A Minibinder on the Surface of a TIGR01741 Family Protein from Staphylococcus

The target, a TIGR01741 family protein from Staphylococcus, offers a surface built from helices rich in aromatic residues and lysines, a neighboring stretch of strand and loop, and a second loop near the end of the chain. A minibinder of 66 residues covers all three areas. The structures and effects described here are all computed: a model predicts each complex and rates its interface, and no experiment has confirmed the results.

Target sequence: MTFEEKLSQMYNKIASEISGMIPVEWEQVFTIAYVTDQAGEVIFNYTKPGSDELNYYSDIPKDCNVSKDIFKNSWYKVYRMFEELRETFKEEELEPWTSCEFDFTRDGKLNVSFDYIDWVNSEFG

Starting design: MERIEERYGVIVAMDLEILFRALRRLFGISPEEVKPIDKEGDEVEYLVEKDGKKTVFVVFRRKVAQ

Predicted complex (target, then binder):
């Protein structure tokens, strides 16, 4: 399996897991994953059909009556998938990224980009 | 009838210093906006009040290399 084929499989799994955390109709999902050896975070926001308003992932338990345990465990599964994606870069001897923009639509469009700034340790901004 | 009113965030950090650095760098949250929630066991949650909104952050720890 080529590196690009492996990435494509991993991207599809990530999109599936994120969308599985959204228990309502959605059209676009905007994700940023921060992954380092010291800290990690995944933020995703979505739009509903016919609206440009952003619905924040952190509001899902409140807005959709999802329990904290279900939410945090699903979140952690998504976070681990981004960690595995970063490990794939290391296995290919590529510079490991520190953040990943991961945006997708209901109809299957996907945009992925990587950044390399050490946001944990650098005096950035 | 109780409703869920809080936002829920999740974050991974290797220790407390890194946690607060991440909260500041990623969310603009300063230490005075954060207080620990008294919870049983080893799970640690923090209540953050910022811009009139309450968020509970659940913290997963990363292992520190020996």
């Amino acid at each position: 399996m080529t590196f690009e084929e492996k990435l494509s499989q991993m991207y599809n799994k990530i999109a599936s897991e994120i969308s599985g955390m959204i228990p309502v109709e959605w059209e676009q999902v905007f994700t940023i994953a921060y992954v380092t050896d010291q800290a990690g975070e995944v933020i995703f926001n979505y739009t509903k059909p016919g609206s440009d308003e952003l619905n924040y992932y952190s509001d899902i338990p409140k807005d959709c009556n999802v329990s904290k345990d279900i939410f945090k465990n699903s979140w952690y599964k998504v976070y681990r998938m981004f960690e595995e994606l970063r490990e794939t870069f290391k296995e290919e001897e590529l510079e490991p990224w520190t953040s990943c923009e991961f945006d997708f639509t209901r109809d299957g469009k996907l945009n992925v980009s990587f950044d390399y700034i050490d946001w944990v340790n650098s005096e950035f901004g | 009838m109780e409703r869920i009113e809080e936002r829920y965030g999740v974050i991974v950090a290797m220790d407390l210093e890194i946690l607060f650095r991440a909260l500041r760098r990623l969310f603009g949250i300063s230490p005075e906006e954060v207080k620990p929630i008294d919870k049983e066991g080893d799970e640690v949650e923090y209540l953050v009040e910022k811009d009139g909104k309450k968020t509970v952050f659940v913290v997963f720890r990363r292992k520190v290399a020996q």

In the starting design, the binder's first strand crosses the target's helices. Its Y8 and V10 lie against F71, and V12 and M14 pair through their backbones with the target's G40 and Q38. The first helix places L26 and F27 beside the target's E41, while R21 and R25 reach the loop from W119 to S122. The binder's E43 and E45 face the target's K72 and K68, F60 rests on Y76, and R62 reaches D37, Y79 and E83. This design is the first incumbent.

1. The first mutant carries F to K at position 27, in the binder's first helix. The predicted effect is negative, and the incumbent stays. F27 lies against the target's E41 and I43. K27 forms a salt bridge with E41 but loses I43, a nonpolar neighbor that lysine suits poorly. The new charge pair probably does not make up for that loss.

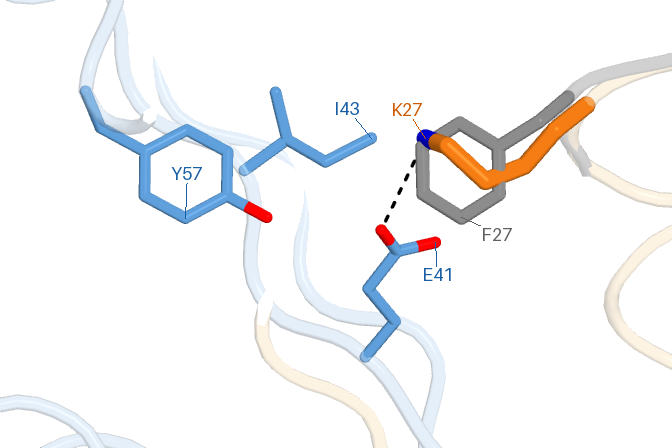
F to K at position 27, with the old side chain in gray, the new one in orange and the target's E41, I43 and Y57 in blue. Only one of the repeated predictions is pictured each time, with dashes for its possible hydrogen bonds; the discussion ignores those that don't recur across predictions.

2. Four mutations come together here: I to E at position 4, F to A at 27, E to Q at 43 and E to K at 45. The predicted effect is negative, so none is kept. A27 no longer reaches the target's E41 and I43. Q43 keeps a hydrogen bond to K72 without the salt bridge, and K45 loses the one E45 makes with K68. Position 4 has no steady contact before or after. Lost opposite charges and a lost aromatic ring could each contribute, but the mutant cannot separate them.

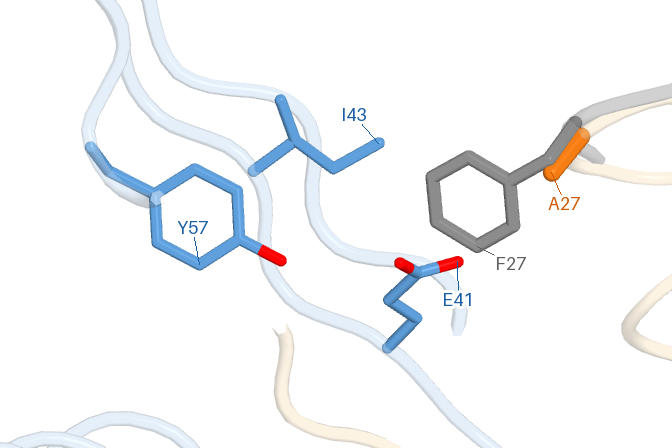
F to A at position 27, beside the target's E41, I43 and Y57.

3. This mutant combines I to L at position 4, E to V at 5, E to D at 6 and V to A at 12. The predicted effect is strongly negative, and the incumbent is unchanged. The model finds no placement it trusts, so there are no new contacts to compare. In the incumbent, V12 pairs with the backbone of the target's G40 and lies against W75 and Y79, while E5 and E6 only graze K62. Which mutation does the damage remains open.

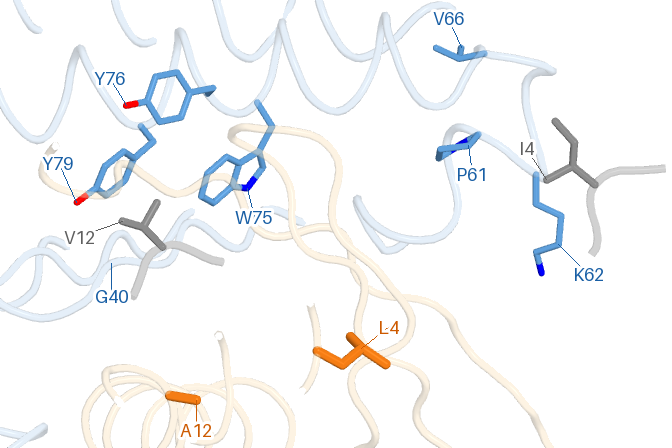
V to A at position 12 and I to L at position 4, laid onto the incumbent's pose near the target's G40, P61, K62, V66, W75, Y76 and Y79.

4. The mutation is F to M at position 60, in the binder's fourth strand. The predicted effect is neutral, and the incumbent is retained. Both side chains rest on the target's Y76. R62 loses its contacts with D37, while R7 gains one with Y56 and E43 one with K72. Methionine is also large and nonpolar, which may be why it serves about as well here.

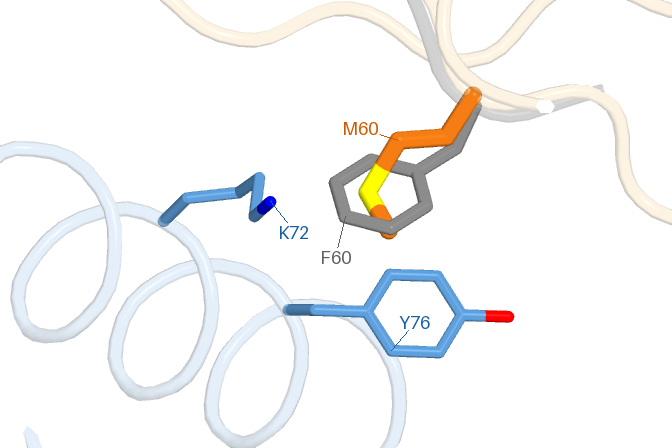
F to M at position 60, with the target's K72 and Y76.

5. In the first helix, I becomes E at position 18. The predicted effect is strongly negative, and I18 remains in the incumbent. Isoleucine lies against the target's Q38; with glutamate, no reliable pose emerges. Putting a charge where a nonpolar side chain sat is a plausible cause, although one contact with Q38 hardly explains so large an effect.

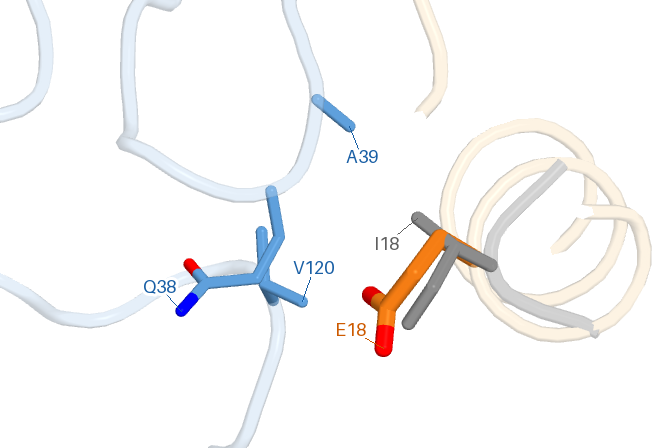
I to E at position 18, near the target's Q38, A39 and V120.

6. The next mutant has R to H at position 7, A to M at 13, R to H at 25 and F to H at 57. The predicted effect is strongly negative, and nothing is carried forward. The incumbent's R7 forms a salt bridge with the target's D59, and the side chain of R25 hydrogen-bonds to the backbone of W119 and S122. A13 and F57 make only slight contact. Histidine is shorter than arginine and less reliably charged, which may hurt at 7 or 25, but no trusted pose shows what replaces the old contacts.

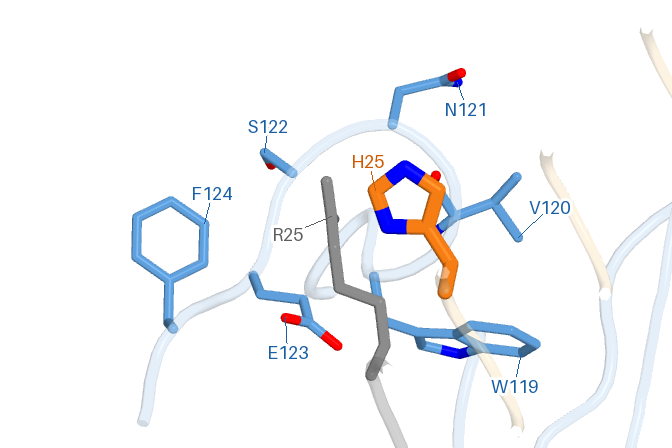
R to H at position 25, near the target's W119, V120, N121, S122, E123 and F124.

7. Y to Q at position 8, R to Y at 25, L to F at 26 and F to M at 27 are tried together. The predicted effect is strongly negative; the incumbent holds. Y8 normally lies against the target's P61, K68 and F71, and L26 against Y34, E41 and W119. The mutant again lacks a dependable pose. Glutamine gives up the aromatic ring at position 8, a likely cost, yet three other interface positions change with it.

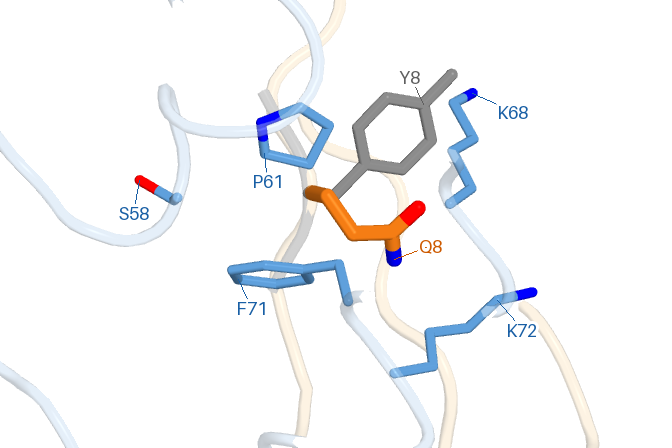
Y to Q at position 8, facing the target's S58, P61, K68, F71 and K72.

8. K to R at position 39 is a single mutation in the second strand. The predicted effect is neutral, and K39 stays. Either side chain places a positive charge close to the target's K68, so the unfavorable pairing persists. The swap conserves charge, which fits the flat result. E43 also gains contact with K72, with no visible benefit.

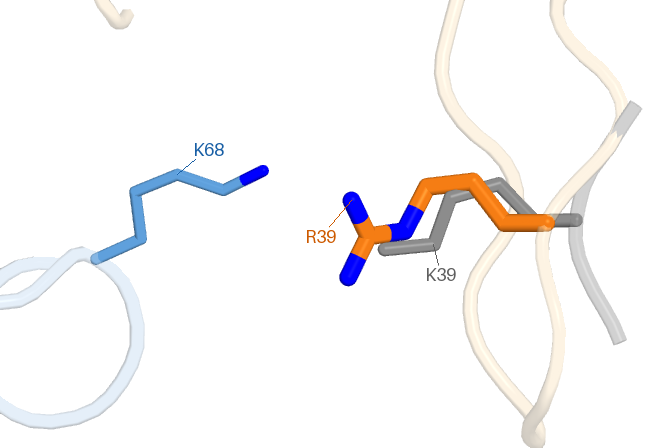
K to R at position 39, close to the target's K68.

9. At position 7, in the first strand, R becomes S. The predicted effect is neutral, and the incumbent keeps R7. Arginine touches the target's S58 and D59 and forms a salt bridge with D59. Serine still touches S58 and hydrogen-bonds to D59, while the binder's K53 now makes a salt bridge with D59. That replacement charge may offset the loss of arginine's.

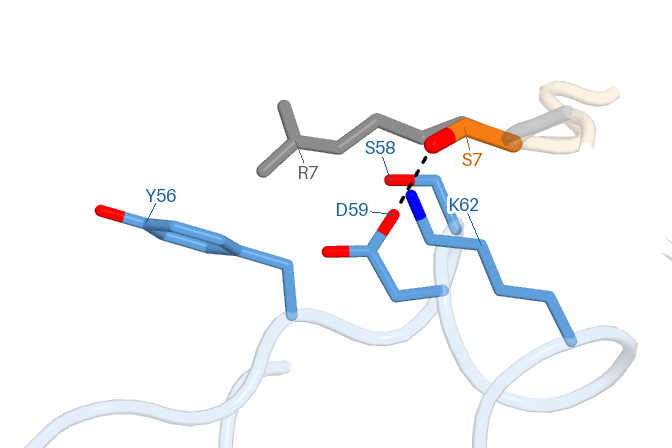
R to S at position 7, with the target's Y56, S58, D59 and K62.

10. The mutation is R to K at position 62, in the loop after the fourth strand. The predicted effect is positive, and K62 joins the new incumbent. Both side chains touch the target's D37 and Q38, hydrogen-bond to Y79 and form a salt bridge with E83. The hydrogen bond to the backbone of D37 gives way to one with the backbone of T36. Lysine preserves the positive charge that E83 favors, but the contacts do not show why it does better than arginine.

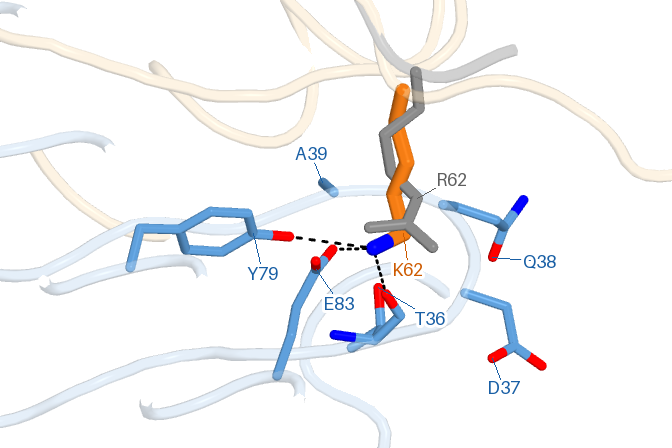
R to K at position 62, among the target's T36, D37, Q38, A39, Y79 and E83.

11. Built on K62, this mutant adds V to A at position 10, L to I at 26, E to Q at 43 and F to H at 57. The predicted effect is strongly negative, and the incumbent stands. V10 lies against the target's F71, K72 and W75, and E43 holds a salt bridge with K72. No convincing pose is found for the mutant. Less nonpolar bulk at 10 and a lost charge at 43 may both weaken the predicted interface, but their shares are unknown.

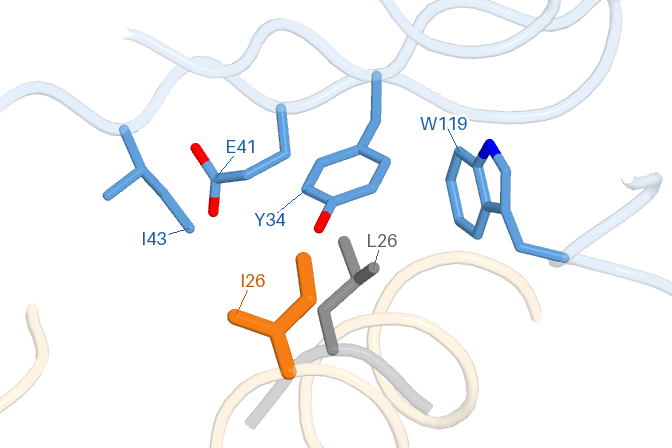
L to I at position 26, laid onto the incumbent's pose near the target's Y34, E41, I43 and W119.

12. V to K at position 12 places a lysine in the middle of the first strand. The predicted effect is strongly negative, and V12 is retained. Valine lies against the target's G40, W75 and Y79 and pairs with G40 through its backbone. With lysine the model offers no credible pose, probably because a charged chain suits these mostly nonpolar surroundings badly.

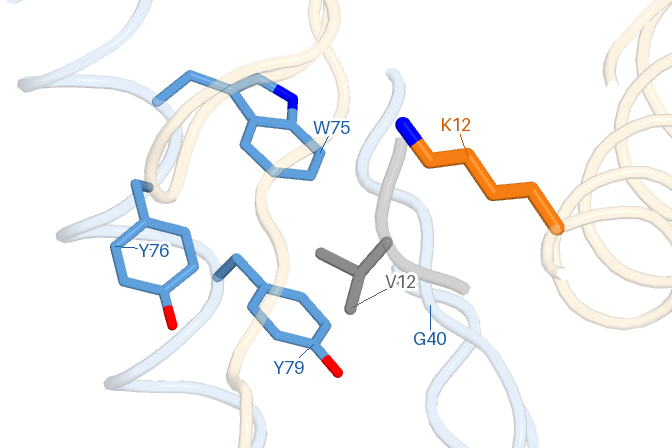
V to K at position 12, laid onto the incumbent's pose near the target's G40, W75, Y76 and Y79.

13. Here L becomes M at position 26, in the first helix. The predicted effect is negative, and the incumbent keeps L26. Methionine still touches the target's Y34 and E41 but loses W119. New contacts from I4 to N65, E45 to K68 and V58 to K72 do not rescue the design, while R7 loses S58. The missing nonpolar contact with W119 is the likeliest reason.

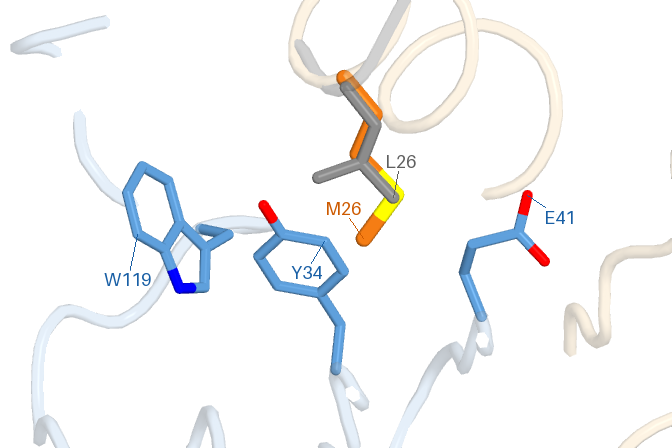
L to M at position 26, beside the target's Y34, E41 and W119.

14. I to V at position 11 is a small change in the first strand. The predicted effect is neutral, and the incumbent is not replaced. Both side chains make only light contact with the target's G40, E41 and W75, and V12 gains contact with Y76. One nonpolar side chain simply stands in for another, slightly smaller one.

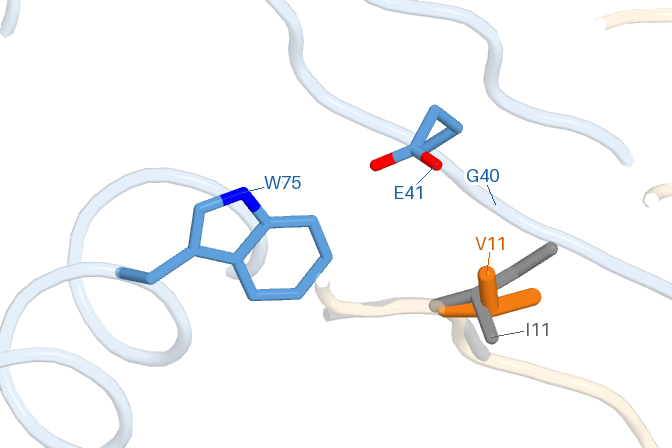
I to V at position 11, near the target's G40, E41 and W75.

15. This mutant joins G to A at position 9, V to A at 12, V to T at 44 and F to W at 57. The predicted effect is positive, and all four mutations enter the new incumbent beside K62. A12 keeps its backbone pairing with the target's G40 and its contact with Y79, but gives up W75. A9 adds a light touch on S58; 44 remains without contact, and W57 still only grazes E41. Elsewhere, V10 gains a backbone hydrogen bond to Y57, I11 settles on E41, E45 touches K68, and K39 no longer crowds K68. The gain belongs to the set, not to any one member.

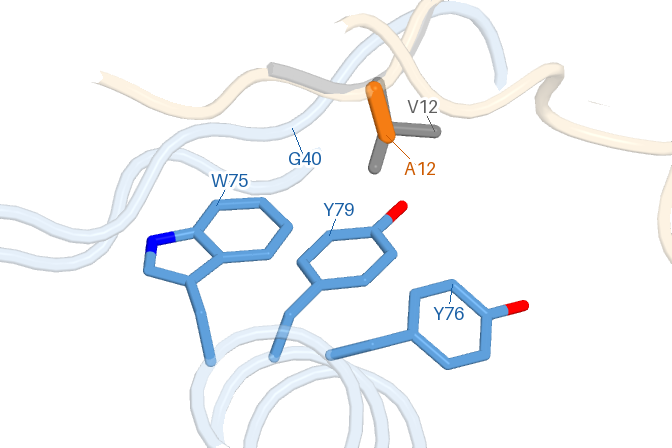
V to A at position 12, with the target's G40, W75, Y76 and Y79.

16. Y to D at position 8, A to V at 9, M to H at 14 and R to S at 25 are combined. The predicted effect is strongly negative, and the incumbent remains. D8 keeps contact with the target's K68 but loses P61, F71 and the backbone pairing with S58. S25 keeps only the bond to the backbone of W119, and V10 loses Y57 and F71. H14 preserves its contacts with Q38. Losing the aromatic ring at 8 is a reasonable suspect, not an isolated cause.

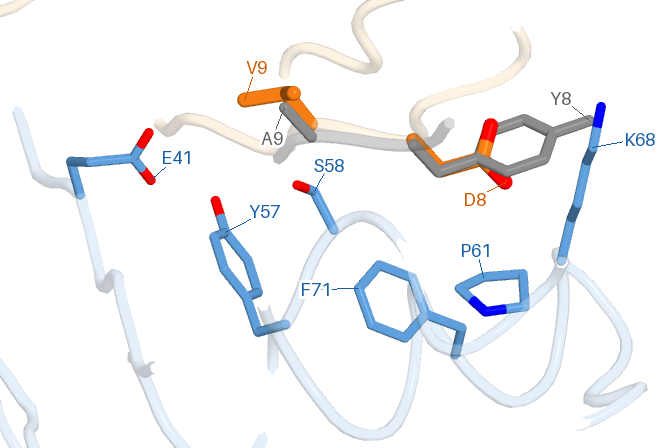
Y to D at position 8 and A to V at position 9, near the target's E41, Y57, S58, P61, K68 and F71.

17. The mutations are E to L at position 5, E to D at 6, F to S at 27 and F to A at 60. The predicted effect is strongly negative, and none is adopted. In the incumbent, F27 covers the target's E41 and I43, and F60 rests on K72, W75 and Y76. The mutant has no pose worth trusting. Two aromatic side chains shrink at once, a likely but unseparated source of the loss.

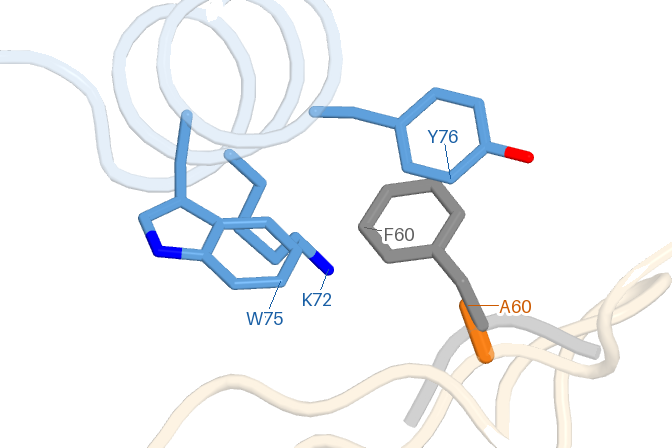
F to A at position 60, facing the target's K72, W75 and Y76.

18. Now V to T at position 10, R to Q at 25, L to Q at 26 and K to H at 62 change together. The predicted effect is strongly negative, leaving the incumbent intact. V10 and L26 supply nonpolar contacts to the target's F71, W75 and W119, while K62 pairs with E83. Polar side chains at 10 and 26 suit those neighbors less well, but without a firm pose the blame cannot be divided.

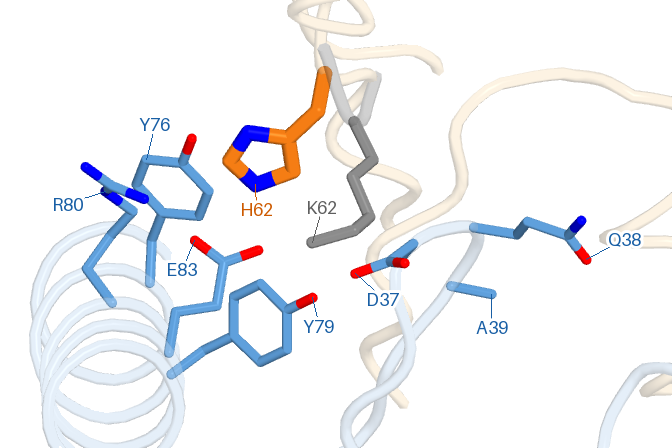
K to H at position 62, among the target's D37, Q38, A39, Y76, Y79, R80 and E83.

19. This mutant has Y to F at position 8, A to L at 13, R to A at 21 and E to K at 43. The predicted effect is strongly negative, and the incumbent is kept. The binder adopts a different pose, in which F8 touches the target's Y57, S58, F71, K72 and W75. A21 loses V120 and N121, and K43 sits against K72 without a salt bridge. Like charges at 43 may contribute, but the shifted pose prevents a clean comparison.

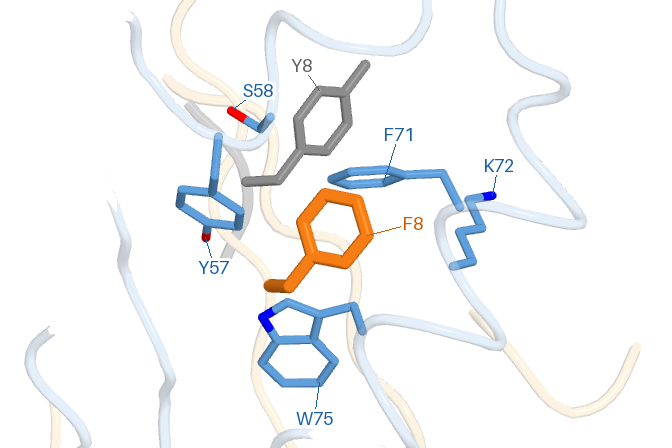
Y to F at position 8, with the old binder laid onto the new pose near the target's Y57, S58, F71, K72 and W75.

The best design overall is the incumbent from trial 15. It differs from the start by G to A at 9, V to A at 12, V to T at 44, F to W at 57 and R to K at 62, and its predicted effect relative to the start is strongly positive.

Final design: MERIEERYAVIAAMDLEILFRALRRLFGISPEEVKPIDKEGDETEYLVEKDGKKTVWVVFRKKVAQ

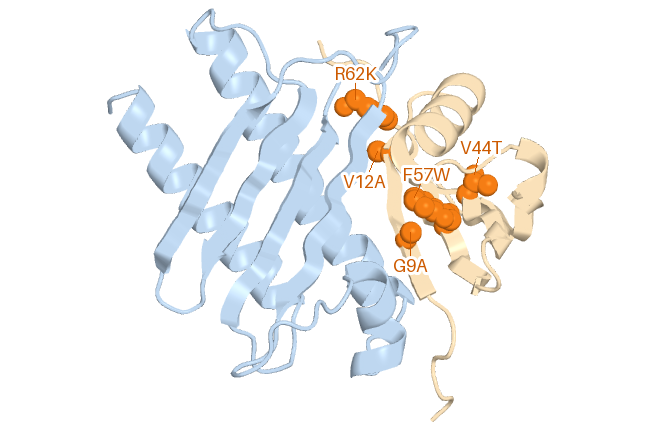
The whole final complex, with the target in pale blue, the binder in pale orange and the side chains that differ from the start as orange spheres.

What this target wants from a binder, as far as the predictions go, is a nonpolar first strand and helix framed by well-placed charges. At position 12 they favor a small nonpolar side chain: alanine works within the best set, while lysine alone is strongly negative. Leucine is favored at 26, where methionine alone does worse, and isoleucine at 18, where glutamate fails. Phenylalanine is preferred at 27; lysine alone is negative there, and smaller replacements appear only in losing combinations.

Around the rim, the predictions favor lysine at 62, facing the target's E83, and acids at 43 and 45, facing K72 and K68. The case for those acids is less certain, since their replacements were never tested alone. The same doubt applies to keeping Y8, V10 and R25: every mutant that changes them does far worse, but always with other mutations present.

Some positions are forgiving. Position 60 accepts phenylalanine or methionine, 11 isoleucine or valine, 39 lysine or arginine, and 7 arginine or serine, all with neutral predicted effects. The clearest things to avoid are a charge at 12, 18 or 27, and lost contact with W119 at 26.